# Side-chain swaps in a minibinder for ribosomal protein uS8

Target, small ribosomal subunit protein uS8 from Spirochaetota: MANIDTISDSLTIIRNACAVKHQKAKIKHSKIMENIVNILKQEGYIEDFSVENKKNIIINLKYDLKKNSVITEISRISKSSRREYSSVKKIPRIANGYATVILTTPKGILTGREARKQNVGGEVLCFVL

Starting binder, 63 residues in three helices: SMTLKQFARLVFDLIDEIQAGQITEKQFSEIINRYFDEGERLFPDKREMLRQIRAFLKSVFSN

This is the structural model for those sequences.
């Protein structure tokens, strides 16, 4: 094991915090993670987030009326040891609120829906249910 | 019966297994088909979404 994947570490922190029903999760700040977390807010998976002194992202986790986490699962797809790419045509067409694919593209970090609108494929960063 | 959350966990565990090299691409394809065949039966209102997710995961991990 030669590489440390900070995106995977951050997603694991979020997943674990949801599993134990914490109100908040705290992850290390990075531009990539800030963009991913902003997508999670835009898509309705989290309540809100804030950046603490450019060092940390504080995420307010979201739960339904039965106290089940809104994030069902979140997984890093492309890893530094094995990168996973998707062309525009292979990005799944999923209705809002069911699942989200998040990609790094030439036009930035986008949801699958946004990537299709802009007609770009990219590296599949993570998949959220 | 299995909830959608439990089904999602099974699928994500399988992703972890292929990414860890614990199963082959052929095994992933066979198991994902079984999981999603059952998922489509259990959640008929989400059938089209499940079909698209299955195709995506197979294209990413098993060609």
């Amino acid at each position: 094991m030669a590489n440390i994947d900070t995106i995977s570490d951050s997603l694991t922190i979020i997943r674990n915090a949801c599993a134990v029903k914490h109100q908040k999760a705290k992850i290390k700040h990075s531009k990539i993670m800030e963009n991913i977390v902003n997508i999670l807010k835009q898509e309705g998976y989290i309540e809100d987030f804030s950046v603490e002194n450019k060092k940390n992202i504080i995420i307010n986790l979201k739960y339904d009326l039965k106290k089940n986490s809104v994030i069902t699962e979140i997984s890093r797809i492309s890893k530094s040891s094995r990168r996973e790419y998707s062309s525009v045509k292979k990005i799944p067409r999923i209705a809002n609120g069911y699942a989200t694919v998040i990609l790094t593209t030439p036009k930035g970090i986008l949801t699958g829906r946004e990537a299709r609108k802009q007609n770009v494929g990219g590296e599949v960063l993570c998949f959220v249910l | 019966s299995m909830t959608l959350k439990q089904f999602a966990r099974l699928v994500f565990d399988l992703i972890d297994e292929i990414q860890a090299g614990q199963i082959t691409e052929k095994q992933f394809s066979e198991i994902i088909n079984r999981y999603f065949d059952e998922g489509e039966r259990l959640f008929p209102d989400k059938r089209e979404m499940l079909r698209q997710i299955r195709a995506f995961l197979k294209s990413v991990f098993s060609n």

In the starting complex, binder helix 1 lies along the target stretch from T72 to I77, which offers both side chains and backbone groups. Helix 3 covers a largely hydrophobic patch that includes target P92, I94, Y98, V101, V124 and F127. None of these binders has been made or assayed; all structures and binding effects are computed.

Each candidate is built on, and compared with, the best design so far, called the template.

## Helix 1 and the target strand

Candidate 1 makes the swap I15Q, which is predicted to stabilize the complex greatly. The isoleucine only grazes target S75 and I77, whereas glutamine hydrogen-bonds to the backbone of target R76. An amide probably suits this spot because it can satisfy a polar backbone group, as a hydrocarbon cannot. The pose also shifts, bringing binder A8 against target E73 and binder R9 near target R15, while binder F12 leaves target I74 and L129. This candidate becomes the template.

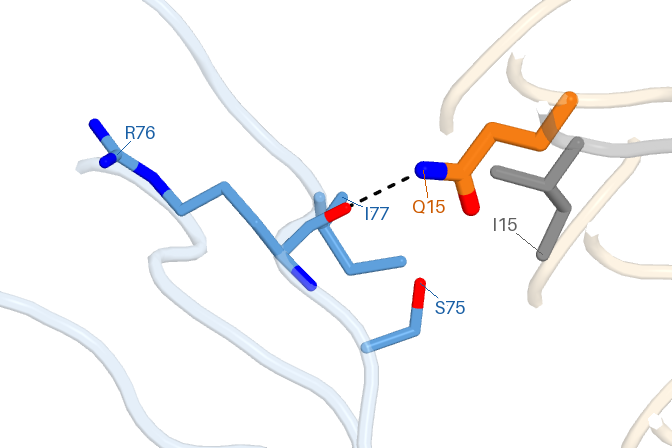
I15Q beside target S75, R76 and I77, with the old side chain gray, the new one orange and target residues blue. These views use one predicted model apiece and draw its polar contacts as dashes; a bond that most other predictions lack is treated as absent in the text.

With R9Q, candidate 2 has a much lower predicted affinity. Binder R9 forms a salt bridge with target E73, although it also rests against the like-charged target R15. With neutral glutamine, the binder cannot be placed reliably. The salt bridge appears to be worth more than the nearby repulsion costs.

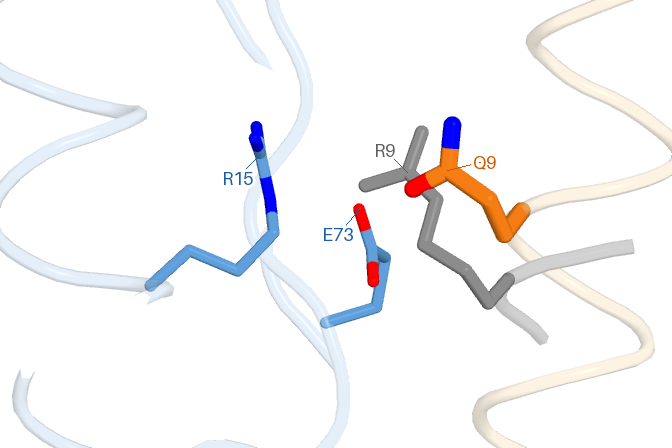
R9Q with target R15 and E73.

Candidate 3 combines R9Q with A55I, and predicted affinity again falls steeply. Binder A55, on helix 3, touches target P92. A larger side chain there does not make up for the missing arginine, and since R9Q alone leaves the pose uncertain, the effect of A55I is unknown.

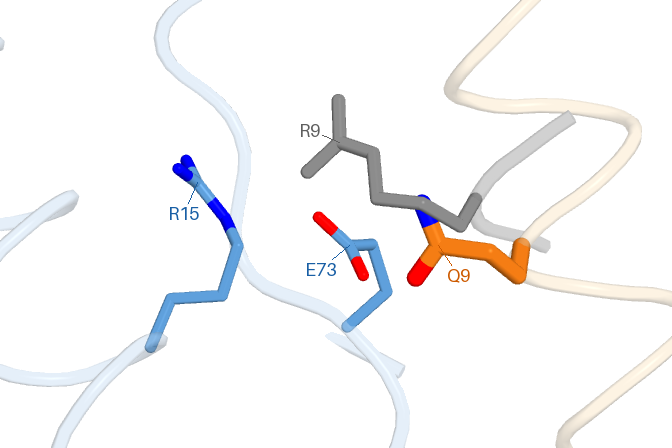
R9Q in candidate 3, with target R15 and E73.

## Helix 3 and the hydrophobic patch

F56K and F61T, in candidate 4, are predicted to destabilize the complex severely. Binder F56 nestles among target I77, I91, I94, V101, V124 and F127, while binder F61 leans on I77. Lysine would bring a charge into these nonpolar surroundings, and threonine would cover less of I77. Either could explain why no dependable pose emerges.

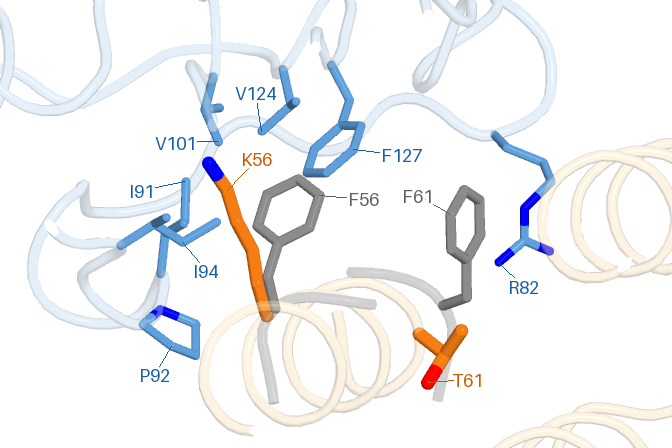
F56K and F61T overlaid on the template pose, near target P92, I94, V101, V124 and F127.

Candidate 5 carries L4Y, E48A, S59D and F61L, and its predicted affinity is far lower. In the template, binder L4 touches target T72, E48 touches target Y98, and F61 touches target I77. Binder S59 hydrogen-bonds to the backbone of target K90, and aspartate could not act as a donor there. With the new pose unresolved, no single swap can be blamed.

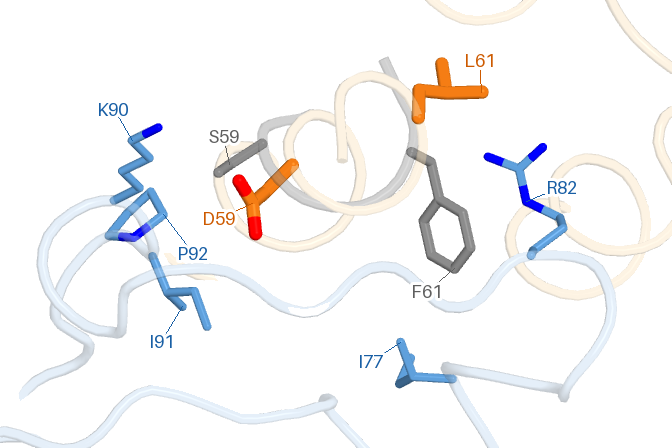
S59D and F61L overlaid on the template pose, near target I77, K90 and P92.

## Along the face of helix 1

Predicted affinity drops sharply for candidate 6, with L4W, R9P, Q15E and Q19E. Binder Q15 and Q19 hydrogen-bond to the backbone of target R76 and I77, respectively, and glutamate lacks their donor group. Proline gives up the salt bridge to target E73 and tends to break helices, while tryptophan adds bulk beside target T72. The binder finds no clear position.

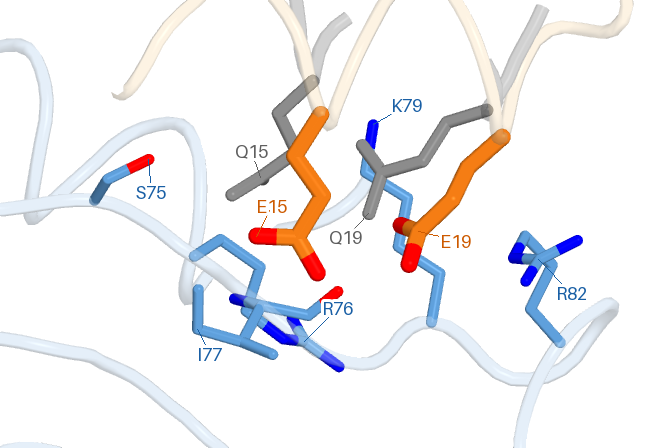
Q15E and Q19E overlaid on the template pose, near target R76, I77 and K79.

Candidate 7 introduces K5R, R9H, E25R and F61K, a set predicted to destabilize the complex strongly. Binder K5 only brushes target S69 and T72, but the other positions have more to lose. Histidine is short and mostly neutral, a poor partner for target E73. E25R turns a salt bridge with target R82 into a potential repulsion, and F61K puts a charge by target I77. The pose is too uncertain to separate these effects.

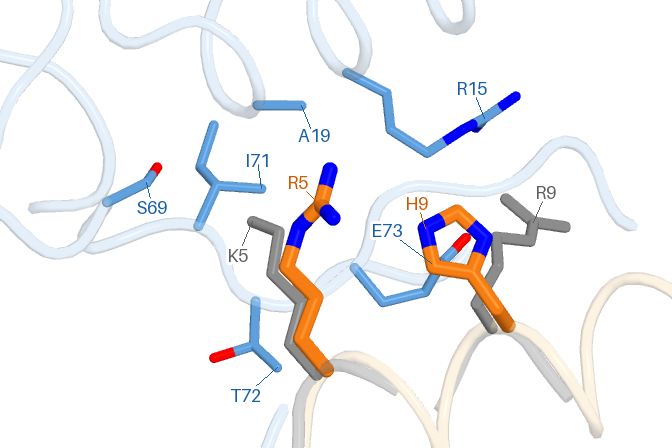
R9H and K5R overlaid on the template pose, near target R15, S69, T72 and E73.

For A8E and Q15H, in candidate 8, predicted affinity is much lower. Binder A8 lies against target E73, so glutamate would add both bulk and a like charge. Histidine may also lack the reach and flexibility that let binder Q15 meet the backbone of target R76. Both remain inferences, as the placement is unreliable.

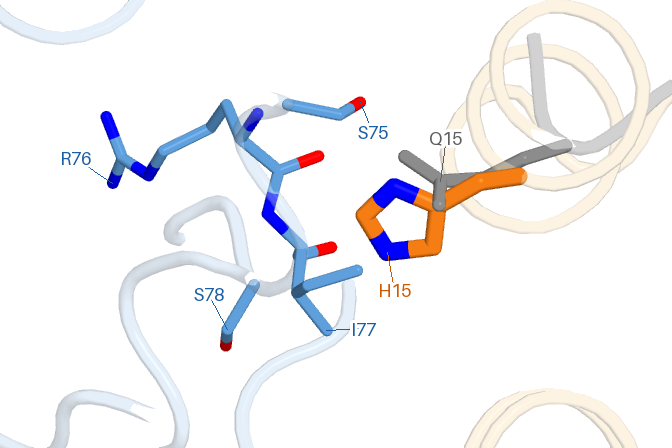
Q15H overlaid on the template pose, near target S75, R76, I77 and S78.

Candidate 9 brings L4E, K5L, A55E and F61Y, and is predicted to destabilize the complex markedly. Glutamates replace nonpolar side chains that touch target T72 and P92. Leucine removes a positive charge near target S69, and tyrosine adds a hydroxyl near target I77. Greater polarity at nonpolar contacts may be costly, but there is no trustworthy pose to confirm this.

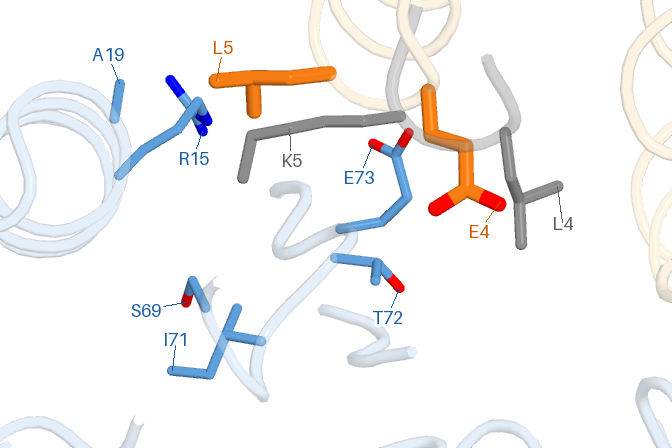
K5L and L4E near target S69, I71, T72 and E73.

## The patch and the interface rim

Q19N, E48D, A55G and F56L give candidate 10 a far lower predicted affinity. Every swap shrinks a contacting side chain. Asparagine may fall short of the target I77 backbone, and aspartate of target Y98. Glycine loosens the helix by target P92, and leucine would fill less of the patch than phenylalanine. No well-defined pose remains.

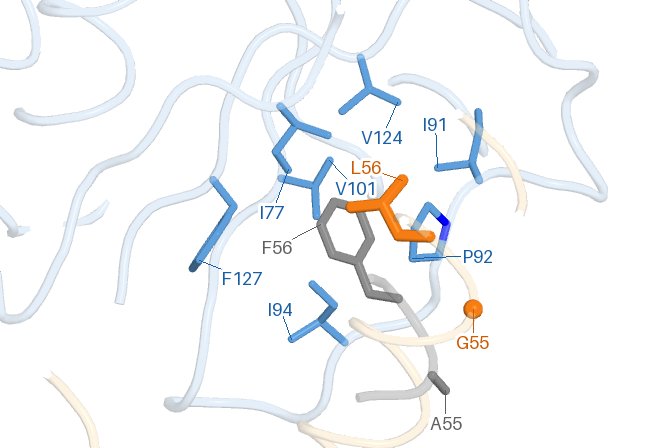
F56L and A55G near target P92, I94, V101, V124 and F127.

With K5R, L10K, I23V and S62V, candidate 11 is predicted to stabilize the complex. Where binder K5 makes only glancing contact, R5 lies against target T72 and hydrogen-bonds to the backbone of target I71 and T72. Arginine's broad guanidinium group is well suited to bridging backbone carbonyls. The other swapped positions have no lasting target contact before or after, so K5R is the likeliest contributor, though it is not isolated. All four swaps enter the template.

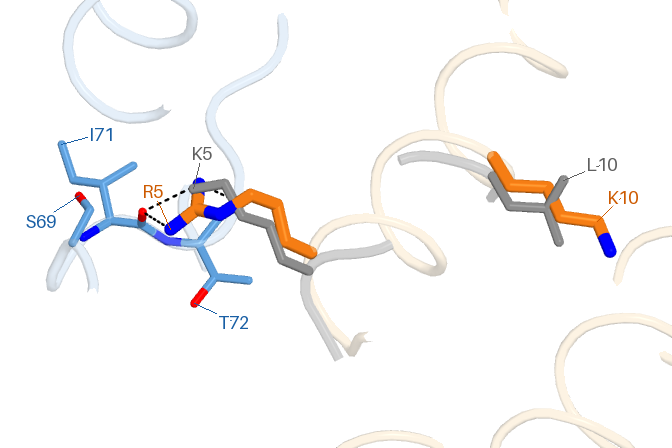
K5R and L10K, with target S69, I71 and T72.

Candidate 12 pairs R5K with V60I, and predicted affinity falls. Lysine still touches target T72 but loses the backbone hydrogen bonds. Binder V60 skims target I77, S80 and V124, whereas I60 rests on target E84. Elsewhere, binder D16 gains a salt bridge with target K79, while binder A55 loses target P92 and F56 loses target I91. The result fits a preference for arginine at position 5, although V60I may contribute.

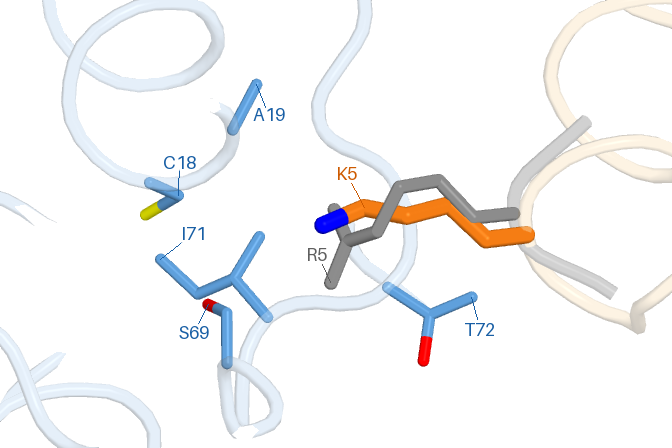
R5K near target S69, I71 and T72.

## Behind the binding face

D16N and F36I, in candidate 13, are predicted to destabilize the complex greatly. Neither binder position holds a steady target contact, before or after. Binder F56 gains target P92, but Q15 loses target S78, and E48 and Q52 both leave target Y98. These shifts hardly explain so large an effect; a change within the binder's own fold is possible.

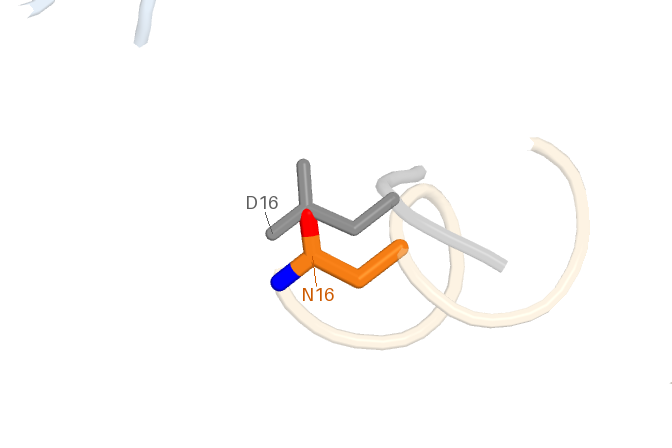
D16N in candidate 13, with no target residue close enough to be drawn.

Candidate 14 combines D16N with I32L, and predicted affinity rises. Again, neither position stays in touch with the target, but binder Q15 gains a hydrogen bond to target S75, and binder Q19 settles against target K79. The effect is presumably indirect. Because D16N occurs in both candidates, F36I on helix 2 is the more likely cause of the previous loss. D16N and I32L join the template together.

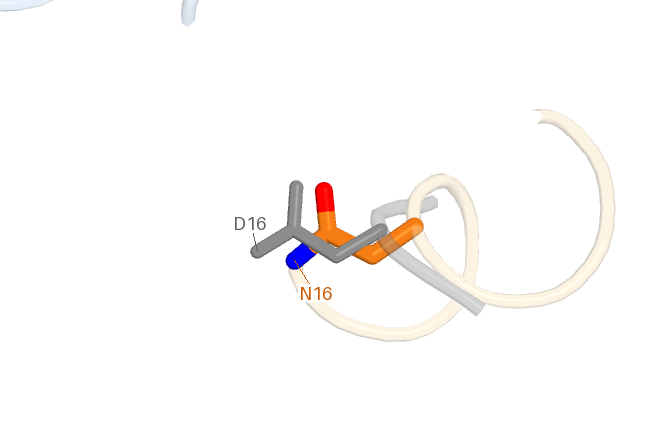
D16N in candidate 14, with no target residue close enough to be drawn.

## Across both contact helices

Candidate 15 carries R9N, E25K, I53T and F61V, and its predicted affinity is far lower. Asparagine cannot keep the salt bridge to target E73. Threonine makes the contact of binder I53 with target F127 and L129 more polar, and valine offers less surface to target I77. Binder E25 has no persistent contact in this template. The pose becomes uncertain, as with every replacement of R9 so far.

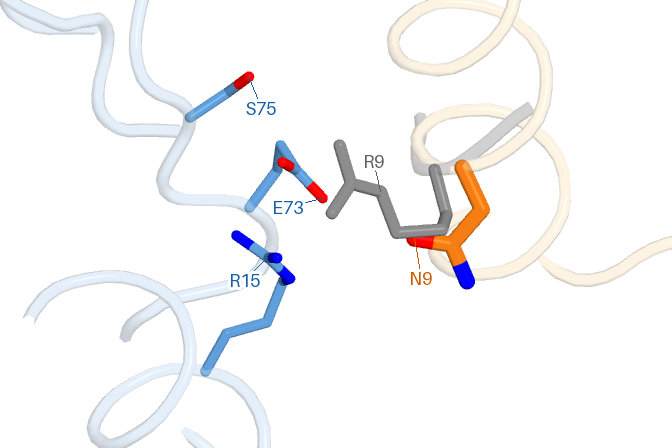
R9N overlaid on the template pose, near target R15, E73 and S75.

Predicted affinity falls steeply with R5E, Q52F, V60H and N63D in candidate 16. Glutamate cannot donate arginine's hydrogen bonds to target I71 and T72. Binder Q52 lies against target I94 and Y98 and hydrogen-bonds to the backbone of target A95, a bond unavailable to a phenyl ring. Binder V60 and N63 have little or no target contact. Lost backbone bonds are a plausible cause, but the binder cannot be located with confidence.

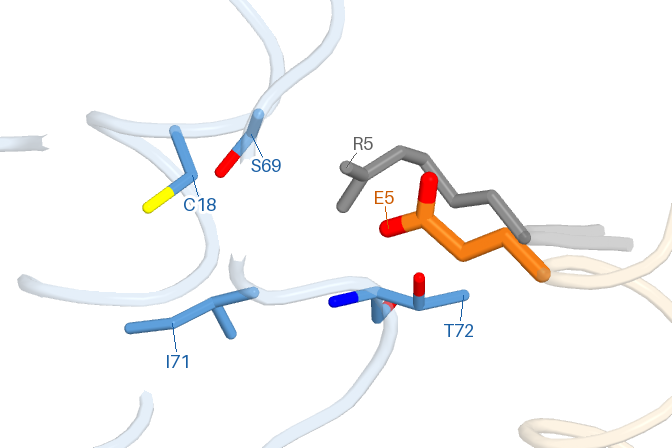
R5E overlaid on the template pose, near target S69, I71 and T72.

## What the target wants

The best design is candidate 14, which carries K5R, L10K, I15Q, D16N, I23V, I32L and S62V. Its interface is modelled with confidence, and its predicted affinity is far higher than that of the starting binder.

Final sequence: SMTLRQFARKVFDLQNEIQAGQVTEKQFSEILNRYFDEGERLFPDKREMLRQIRAFLKSVFVN

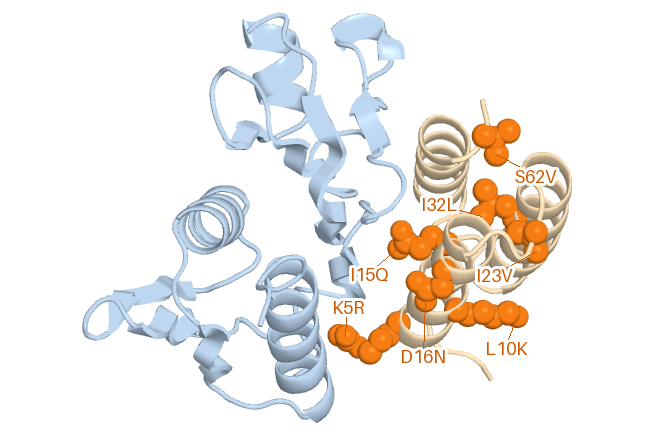
The final complex, with the target pale blue, the binder pale orange and side chains that differ from the start as orange spheres.

On binder helix 1, the predictions favor long polar side chains: glutamine at 15 for target S75 and the R76 backbone, arginine at 9 for target E73, and arginine at 5 for the backbone of target I71 and T72. Single swaps support positions 9 and 15, while the evidence for position 5 comes from combinations. Between them, a small A8 and an aromatic F12 lie against the target strand.

On helix 3, the predictions favor keeping F56 in the hydrophobic patch, flanked by nonpolar M49, I53 and F61, with Q52 bonding to the backbone of target A95. These preferences rest on contacts and grouped swaps, so they are less certain.

The predictions argue against removing the charge at binder position 9 and, more tentatively, against acids at 5, 8 or 15, smaller or charged residues on the patch, and shrinking F36 behind the interface.